# Reading an antibody interface on a fungal RlpA-like protein

The target is an RlpA-like double-psi beta-barrel domain-containing protein from Agaricomycetes, possibly just one domain of it: MHLLTTLISLSFAYGMTSASLVGDATFFNPALGACGQVNGDNDLIVALSLDQFGTGSNCGRSIVANFQGASVVATVVDKCVGCASSDIDLSPAAFSQLASTDLGRIHGVSWDFI

The starting binder is an antibody Fv, made of a heavy-chain and a light-chain variable domain: VH: QVQLQESGPGLVKPSETLSLTCTVSGFSLSGATYHWVRQAPGKGLEWLGVILSDGFALYNTPFTSRLTISVDTSKNQFSLKLSSVTAADTAVYYCARESRDGDMHWGQGTLVTVSS VL: EIVLTQSPDFQSVTPKEKVTITCRASQSVNSVLHWYQQKPDQSPKLLIKHASELVSGIPSRFSGSGSGTDFTLTINSLEAEDAATYYCQQGFQLPFTFGQGTKLEIK

Predicted complex (target, then binder):
């Protein structure tokens, strides 16, 4: 009875123009960000590239990032000037859900807005 | 140490643009955030806006249509322009530097009077 | 915007006495609450950052406490040079805001 609802939901989820992005992940120590809020190392947050941040339209949105079977949900709070278009810069807490902070930078992180 | 100095005209006519510059010495502009704060005579402190180390500016809501904060890294300076001023904009204007550790260094302040 | 309400607005105090100034935020600012001292014709001077961290060079008679919405600045043995106006400031969320100030005078 929910097949029509499922098709509508699938069309909504799969028919969108956006697709998962793949890039590097790094981490940083948060402070006052471009979204106008102070965050700390233990918050689950992300800074996006200039391309993805835009003028702040994505502030407060969540992303999900995946790496080698691990995943994390993080809130957009800042922009990352040194990031390539599909790279993300995570809080230490968010990064550590994907990999050890000793790595500094990991490659092939898949992520998307939720 | 870190020194901040505001400069600009002390008298501005109504409807004109108030323009101030903050010169920073002892540190490069990188790695910190820079604020403008004002204080009307006999009143409390009012935060106006901030410019992040990458040049991204954020403004207090009442000022978003009138206020521009910018940075000139070659001169180690950041600036404030406030358009369409009225007597209500008469205040001492302070620039300030916030380090990543949360330390704050303030300029001496400069009085700007808006009068015809 | 987050409103900070200080108490008292004014206090006249004898040297060597303990002074307590409170700051109440209209919503939580976690621990991102700072205390400033301002003397006449001078710029504000940061005393306490992040609710309780004493800034280097500030006398140890100054201390801060609190988190969330209720914060206190304490001067444990008032000196004559402490006559000033004191402000709390939240730096948690833009727009940054200041309390209305507490003027402290020496008897």
């Amino acid at each position: 009875m929910h097949l029509l609802t499922t098709l509508i939901s699938l069309s909504f989820a799969y028919g969108m123009t956006s697709a998962s992005l793949v890039g590097d992940a790094t981490f940083f120590n948060p402070a006052l960000g471009a979204c106008g809020q102070v965050n700390g190392d233990n918050d689950l947050i992300v800074a996006l590239s200039l391309d993805q941040f835009g003028t702040g339209s994505n502030c407060g949105r969540s992303i999900v990032a995946n790496f080698q079977g691990a995943s994390v949900v993080a809130t957009v709070v800042d922009k990352c000037v040194g990031c390539a278009s599909s790279d993300i810069d995570l809080s230490p807490a968010a990064f550590s859900q994907l990999a050890s902070t000793d790595l500094g930078r990991i490659h092939g992180v898949s992520w998307d807005f939720i | 140490q870190v020194q901040l100095q505001e400069s600009g005209p002390g008298l501005v006519k109504p409807s004109e643009t108030l323009s101030l510059t903050c010169t920073v010495s002892g540190f490069s502009l990188s790695g910190a955030t820079y604020h403008w704060v004002r204080q009307a005579p006999g009143k409390g402190l009012e935060w106006l806006g901030v410019i992040l180390s990458d040049g991204f500016a954020l403004y207090n809501t009442p000022f978003t249509s009138r206020l521009t904060i910018s940075v000139d890294t070659s001169k180690n300076q950041f600036s404030l322009k406030l358009s369409s001023v009225t007597a209500a904009d008469t205040a001492v204007y302070y620039c300030a530097r916030e380090s990543r550790d949360g330390d704050m260094h303030w300029g001496q302040g400069t009085l700007v009077t808006v009068s015809s | 915007e987050i409103v900070l309400t200080q108490s008292p607005d004014f206090q006249s105090v004898t040297p060597k006495e303990k002074v307590t100034i409170t700051c109440r935020a209209s919503q939580s600012v976690n621990s991102v609450l700072h205390w400033y001292q301002q003397k006449p014709d001078q710029s504000p001077k940061l005393l306490i950052k992040h609710a309780s961290e004493l800034v280097s060079g500030i006398p140890s008679r100054f201390s801060g406490s609190g988190s969330g919405t209720d914060f206190t600045l304490t001067i444990n043995s008032l000196e004559a040079e402490d006559a000033a106006t004191y402000y709390c400031q939240q730096g948690f969320q833009l727009p940054f805001t200041f309390g209305q100030g507490t003027k402290l005078e020496i008897k």

The site we will examine is mostly loop. It takes in target residues N29 to A34, G36 to N39, D43, T55, K79 and V81, along with F53 in a helix. Residues are numbered sequentially along each chain, without an antibody numbering scheme.

All structures here are computed, and every outcome comes from comparing predicted interfaces, with nothing measured. Each round alters the working design, meaning the best one so far. We begin with an Fv that cannot be placed on the target with any confidence.

## CDR-H2 and CDR-L3

Round 1. What would you predict for target engagement if we combine heavy-chain F56->Y with light-chain F92->Y?

Prediction: Probably stronger engagement. The Fv now takes up a definite position. Heavy-chain Y56, in CDR-H2, rests against target A34 and K79. Light-chain Y92, in CDR-L3, lies against target Q37 and forms a backbone-to-backbone hydrogen bond with target V38. Tyrosine keeps the aromatic ring and adds a hydroxyl, which may suit a partly polar surface, though we cannot say which change matters more. Both enter the working design.

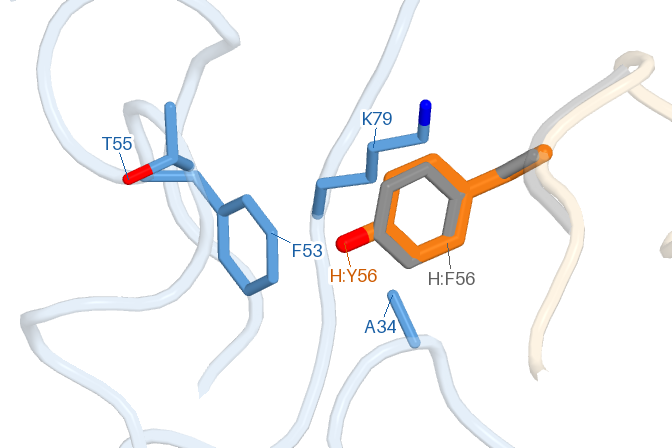
Heavy-chain F56->Y, with the old side chain in gray, the new one in orange, and target A34, F53, T55 and K79 in blue. Each close-up shows one of several predicted models, with close polar atoms joined by dashes; the text counts only contacts that most of the models share.

Round 2. How would heavy-chain L58->V together with light-chain Y92->N change engagement?

Prediction: It weakens engagement greatly. Heavy-chain L58, in CDR-H2, touches target A34, while light-chain Y92 meets target Q37 and V38. With both side chains made smaller, the Fv has no reliable placement. Lost packing is a plausible cause, at either position or both. We keep the working design.

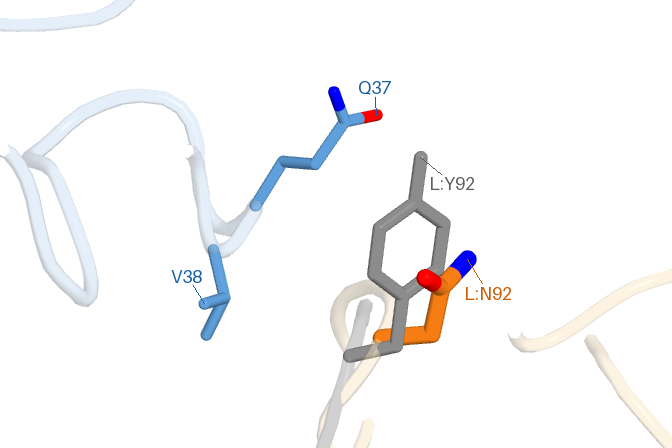
Light-chain Y92->N beside target Q37 and V38, with the variant laid onto the earlier design's pose.

Round 3. Is a variant with heavy-chain L58->F alone expected to bind more tightly than the working design?

Prediction: No, far less tightly. Replacing the leucine that meets target A34 leaves the complex without a trustworthy arrangement. Phenylalanine is also hydrophobic, so shape may be the difficulty: a broad, rigid ring need not fit where a leucine does. Heavy-chain L58 stays.

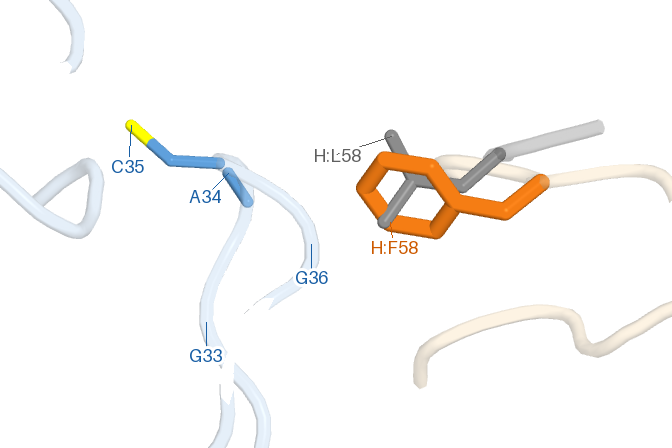
Heavy-chain L58->F beside target G33, A34, C35 and G36.

Round 4. What consequence do you expect from heavy-chain R100->P, in CDR-H3, paired with light-chain Y92->F?

Prediction: Probably no real change in engagement. Neither residue at heavy-chain 100 holds a steady contact here. Light-chain F92 keeps the backbone bond to target V38 but gives up the packing on target Q37, and heavy-chain V50 loses touch with target L32. A bond between backbones needs no hydroxyl, which may explain the tolerance. Neither change is kept.

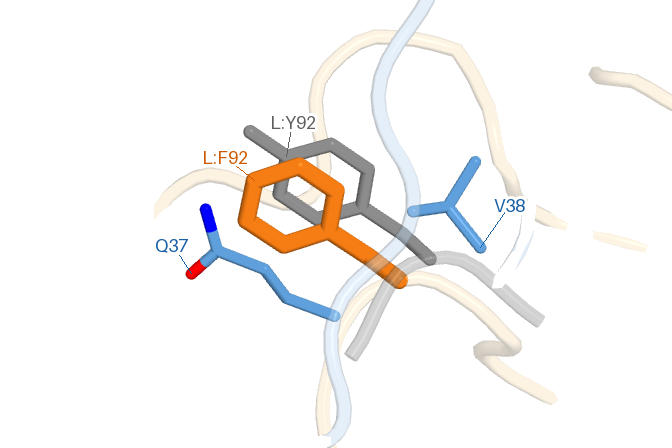
Light-chain Y92->F beside target Q37 and V38.

Round 5. What would heavy-chain D54->G do to engagement?

Prediction: It weakens engagement sharply. This CDR-H2 aspartate forms a salt bridge with target K79 and sits against target V81. Glycine offers neither charge nor packing surface, and it loosens the backbone too. The Fv no longer docks convincingly, so we can infer that heavy-chain D54 is an anchor, and it remains.

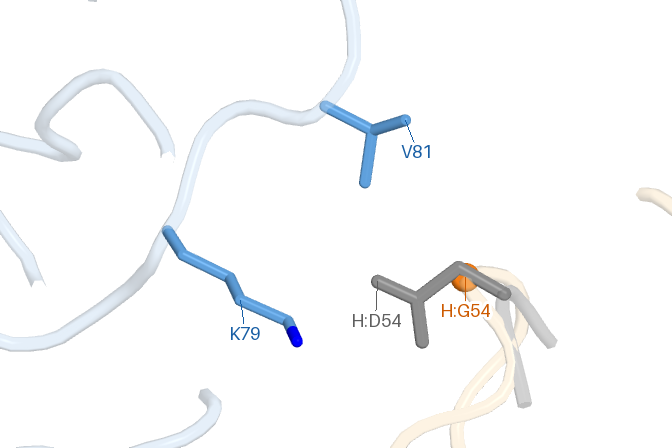
Heavy-chain D54->G beside target K79 and V81.

Round 6. With light-chain Q93->R and L94->V, both in CDR-L3, is the modelled binding tighter?

Prediction: Yes, much tighter. Light-chain Q93 only grazes target G36 and Q37, whereas the longer arginine hydrogen-bonds to Q37. Light-chain V94 keeps the leucine's backbone bond and packing with target G36 but does not reach target L32. Heavy-chain V50 and L58 also lose their contacts with target L32 and A34, respectively.

Notice that a design can improve while shedding contacts. Perhaps CDR-L3 now sits more comfortably along the target loop, although this round cannot divide the credit. Both changes go forward.

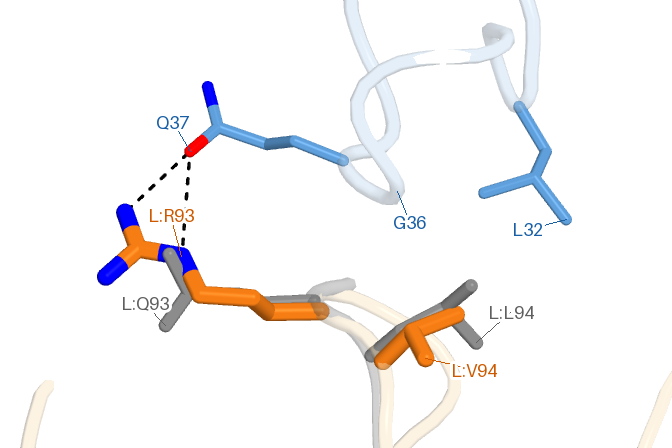
Light-chain Q93->R and L94->V beside target L32, G36 and Q37.

## CDR-H3 and CDR-L1

Round 7. What do you predict for heavy-chain R100->S?

Prediction: Probably about the same engagement. The arginine just brushes target N29, and serine makes no lasting contact. As with proline earlier, little seems to depend on this side chain in the present design. We leave the arginine in place.

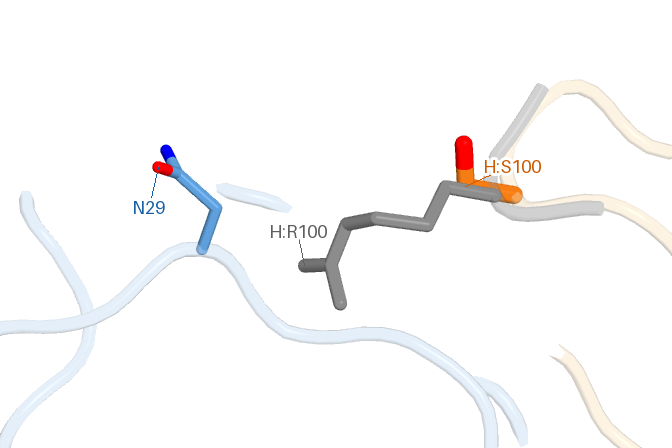
Heavy-chain R100->S near target N29.

Round 8. How would light-chain N30->R, in CDR-L1, alter engagement?

Prediction: It strengthens engagement. The asparagine has no stable partner on the target, but arginine forms a salt bridge with target D43. Its length and positive charge suit an acidic group that the shorter side chain leaves unused. Since this change comes alone, the new bridge is the likely reason for the gain. Light-chain R30 joins the working design.

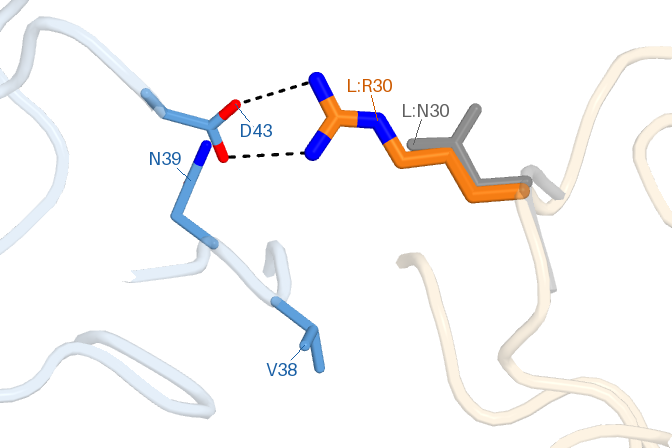
Light-chain N30->R beside target V38, N39 and D43.

## CDR-H2 and CDR-H1

Round 9. Is the variant with heavy-chain D54->E and Y56->R predicted to bind more tightly?

Prediction: No, much less tightly. Glutamate keeps the negative charge, yet the salt bridge to target K79 and the contact with target V81 both disappear. Heavy-chain R56 still meets target A34, but it puts a positive charge near K79, where the tyrosine offers a neutral ring. The Fv also shifts on the target. Repulsion and an overlong acidic side chain could each contribute, and we discard both changes.

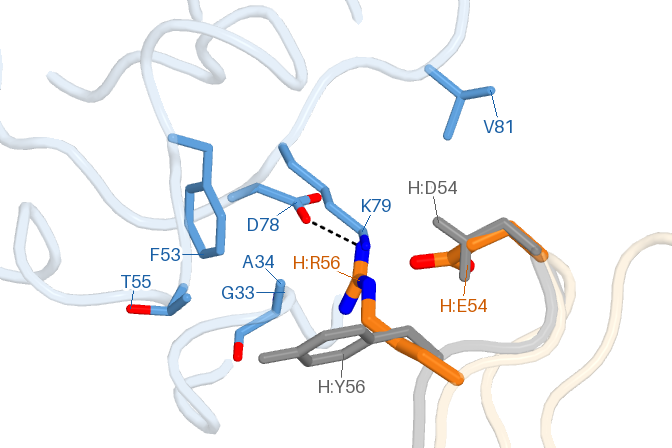
Heavy-chain D54->E and Y56->R among target residues including A34, D78, K79 and V81.

Round 10. What follows for engagement from heavy-chain Y34->N, in CDR-H1?

Prediction: Probably no appreciable change. Neither tyrosine nor asparagine stays in contact with the target, which presumably explains why a large ring can go at so little cost. A residue can belong to a CDR without belonging to the interface. The working design stands.

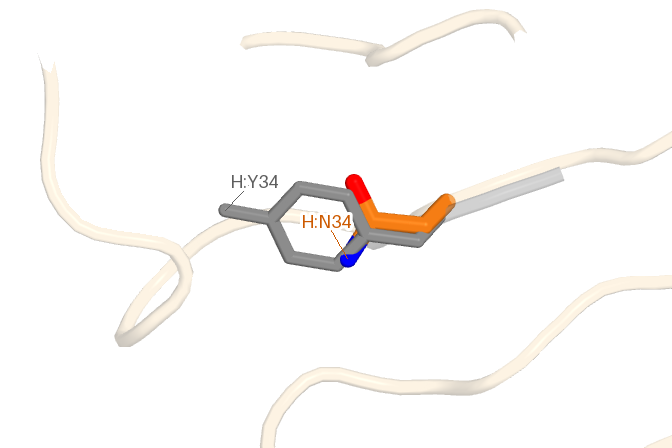
Heavy-chain Y34->N, with no target residue near enough to draw.

## CDR-L3 and the other binding loops

Round 11. How would engagement respond to light-chain Y92->W plus R93->Q?

Prediction: It weakens. Tryptophan preserves the tyrosine's packing on target Q37 and V38, as well as the backbone bond to V38. Glutamine loses the arginine's hydrogen bond to target Q37 and only skims target G36. That lost bond is the visible difference, but a bulkier ring can keep the same neighbors and still fit less well, so the cause remains open. Neither change is adopted.

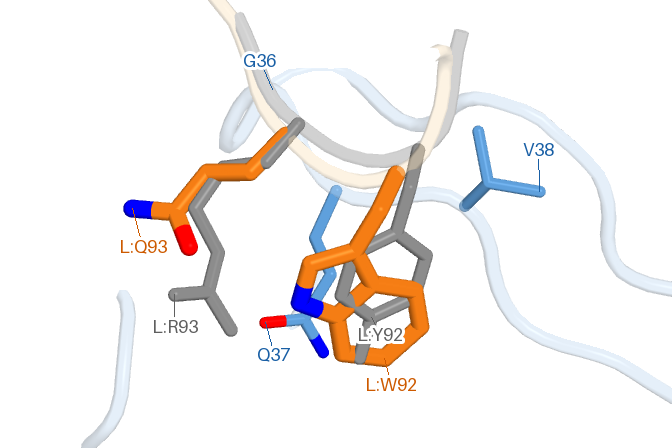
Light-chain Y92->W and R93->Q beside target G36, Q37 and V38.

Round 12. Would you expect heavy-chain S30->T to make the Fv bind more tightly?

Prediction: No, about as tightly as before. Threonine adds a methyl group at a CDR-H1 position where neither residue has a persistent target contact, so it apparently has nothing to work with. We retain the serine.

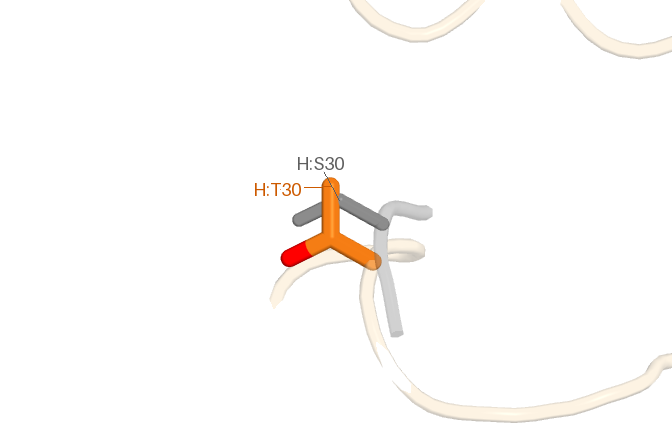
Heavy-chain S30->T, with no target residue within drawing range.

Round 13. What is the likely consequence of light-chain R30->G combined with Y92->F?

Prediction: Probably weaker engagement. Glycine removes the salt bridge to target D43. Phenylalanine keeps the packing on target Q37 and the backbone bond to target V38, but no longer packs against V38. Rounds 4 and 8 make the missing bridge the stronger suspect, though this pair does not isolate it. The working design is unchanged.

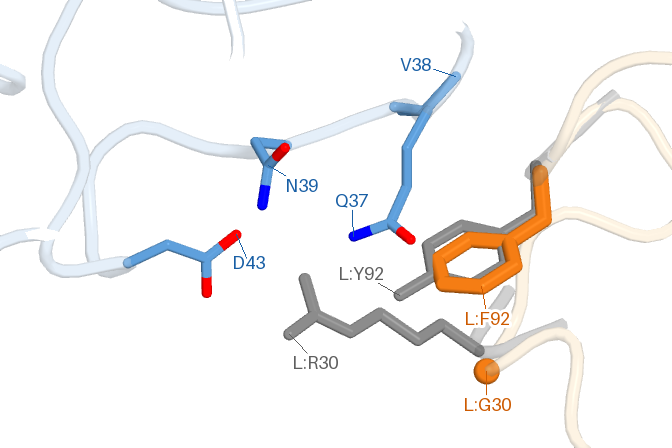
Light-chain R30->G and Y92->F beside target Q37, V38, N39 and D43.

Round 14. How would light-chain Y92->F with R93->K affect engagement?

Prediction: It leaves engagement essentially unchanged. Phenylalanine makes the same contacts as in the previous round. Lysine preserves the positive charge but trades the hydrogen bond to target Q37 for a glancing touch on target G36 and Q37. Neither that bond nor the tyrosine hydroxyl appears indispensable. With nothing gained, we keep light-chain Y92 and R93.

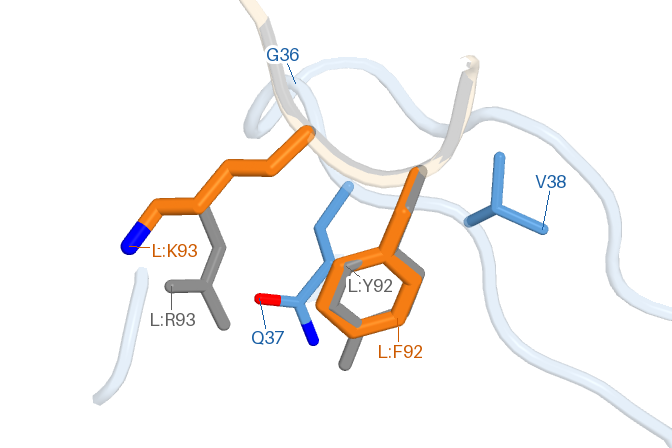
Light-chain Y92->F and R93->K beside target G36, Q37 and V38.

Round 15. Does pairing heavy-chain Y56->W with light-chain R93->Y give tighter computed binding?

Prediction: No, it is about equally tight. The tryptophan retains packing on target A34 and K79, extends to target F53 and T55, and hydrogen-bonds to the backbone of A34. Light-chain Y93 lies against target G36 and Q37 without the arginine's hydrogen bond, while light-chain Y92 gains one to Q37. These richer contacts do not explain the level result. Neither change goes forward.

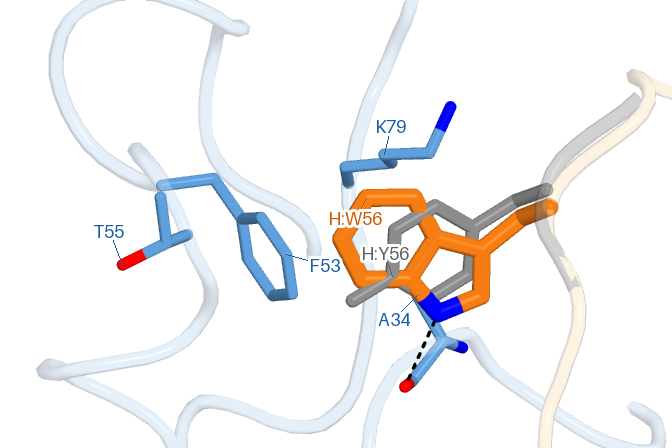
Heavy-chain Y56->W beside target A34, F53, T55 and K79.

Round 16. What would you predict for light-chain R93->S on its own?

Prediction: Probably little change in engagement. Serine loses the hydrogen bond to target Q37 and makes only faint contact there and at target G36. This single change suggests that the arginine's bond is worth little, so we should hesitate to use it to explain round 6 or round 11. Serine brings no advantage either, and light-chain R93 remains.

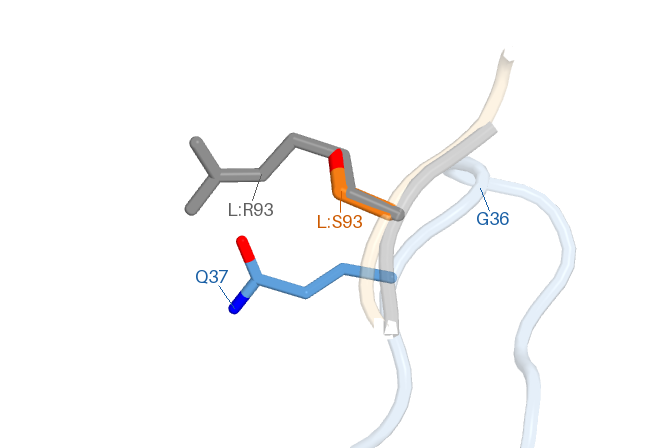
Light-chain R93->S beside target G36 and Q37.

Round 17. How would light-chain Y92->F and V94->L together change engagement?

Prediction: They weaken it. Phenylalanine again loses packing on target V38. Leucine keeps the valine's backbone bond and packing with target G36, and heavy-chain L58 regains its contact with target A34, so the contacts offer little explanation. Because light-chain F92 is tolerated in rounds 4 and 14, a preference for the compact, beta-branched valine is a reasonable inference, though not an isolated result. We take neither change.

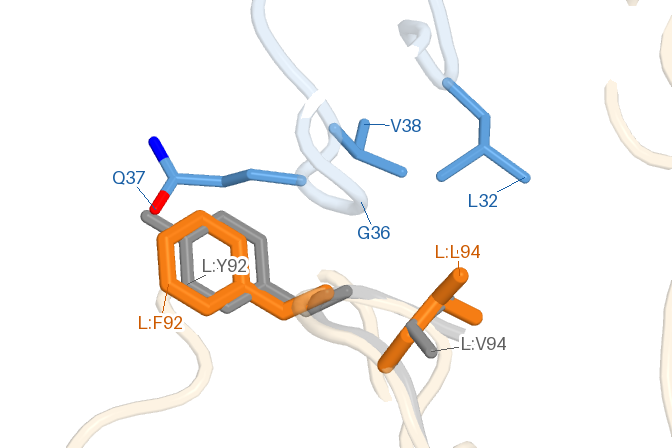
Light-chain Y92->F and V94->L beside target L32, G36, Q37 and V38.

Round 18. Is a variant with heavy-chain S53->P, in CDR-H2, and M104->A, in CDR-H3, expected to bind more tightly?

Prediction: Yes, more tightly. Neither position has a steady target contact before or after, so contacts cannot account for the gain. Proline might stiffen the loop next to heavy-chain D54, or alanine might let CDR-H3 settle differently, but both ideas are conjecture. The two changes are kept together.

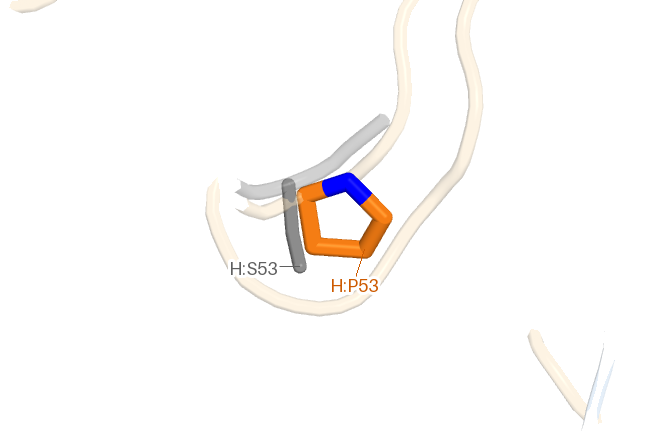
Heavy-chain S53->P, with no target residue close enough to show.

## The whole interface

The working design after round 18 is the best overall, with a confidently modelled interface and far stronger predicted engagement than the start. It carries heavy-chain S53->P, F56->Y and M104->A, and light-chain N30->R, F92->Y, Q93->R and L94->V.

Its sequence is: VH: QVQLQESGPGLVKPSETLSLTCTVSGFSLSGATYHWVRQAPGKGLEWLGVILPDGYALYNTPFTSRLTISVDTSKNQFSLKLSSVTAADTAVYYCARESRDGDAHWGQGTLVTVSS VL: EIVLTQSPDFQSVTPKEKVTITCRASQSVRSVLHWYQQKPDQSPKLLIKHASELVSGIPSRFSGSGSGTDFTLTINSLEAEDAATYYCQQGYRVPFTFGQGTKLEIK

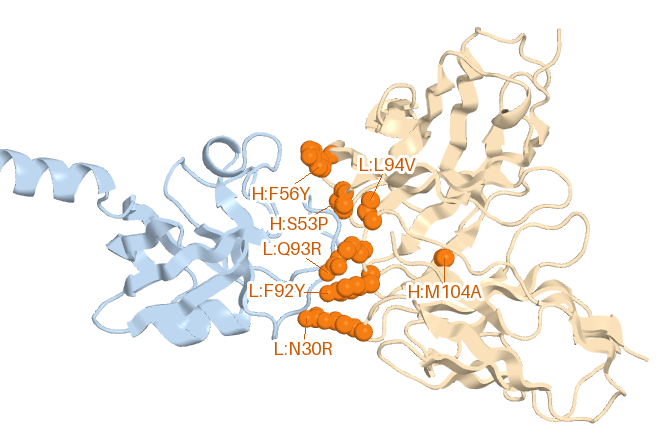
The final complex, with the target in pale blue, the binder in pale orange, and side chains that differ from the start as orange spheres.

So what does this target want from a binder? The predictions favor two salt bridges, each supported by a single change: heavy-chain D54 with target K79, and light-chain R30 with target D43. They also favor a neutral aromatic residue, tyrosine or possibly tryptophan, at heavy-chain 56 against target A34 and K79.

Along target G36 to V38, the favored designs use backbone hydrogen bonds from light-chain 92 and 94. Tyrosine suits light-chain 92, with phenylalanine tolerated in some pairings, and valine appears preferable to leucine at 94. Light-chain 93 is more permissive, accepting even serine. In the final model, heavy-chain L52 and light-chain F96 also cover target L32, and heavy-chain R100 hydrogen-bonds to the backbone of target N29, though no round tests those interactions directly. Away from the contacts, heavy-chain P53 and A104 are favored as a pair.

The predictions argue against removing either salt bridge or putting phenylalanine in place of heavy-chain L58. On the less certain evidence of paired changes, they also discourage placing a positive charge beside target K79, and shrinking heavy-chain L58 and light-chain Y92 together.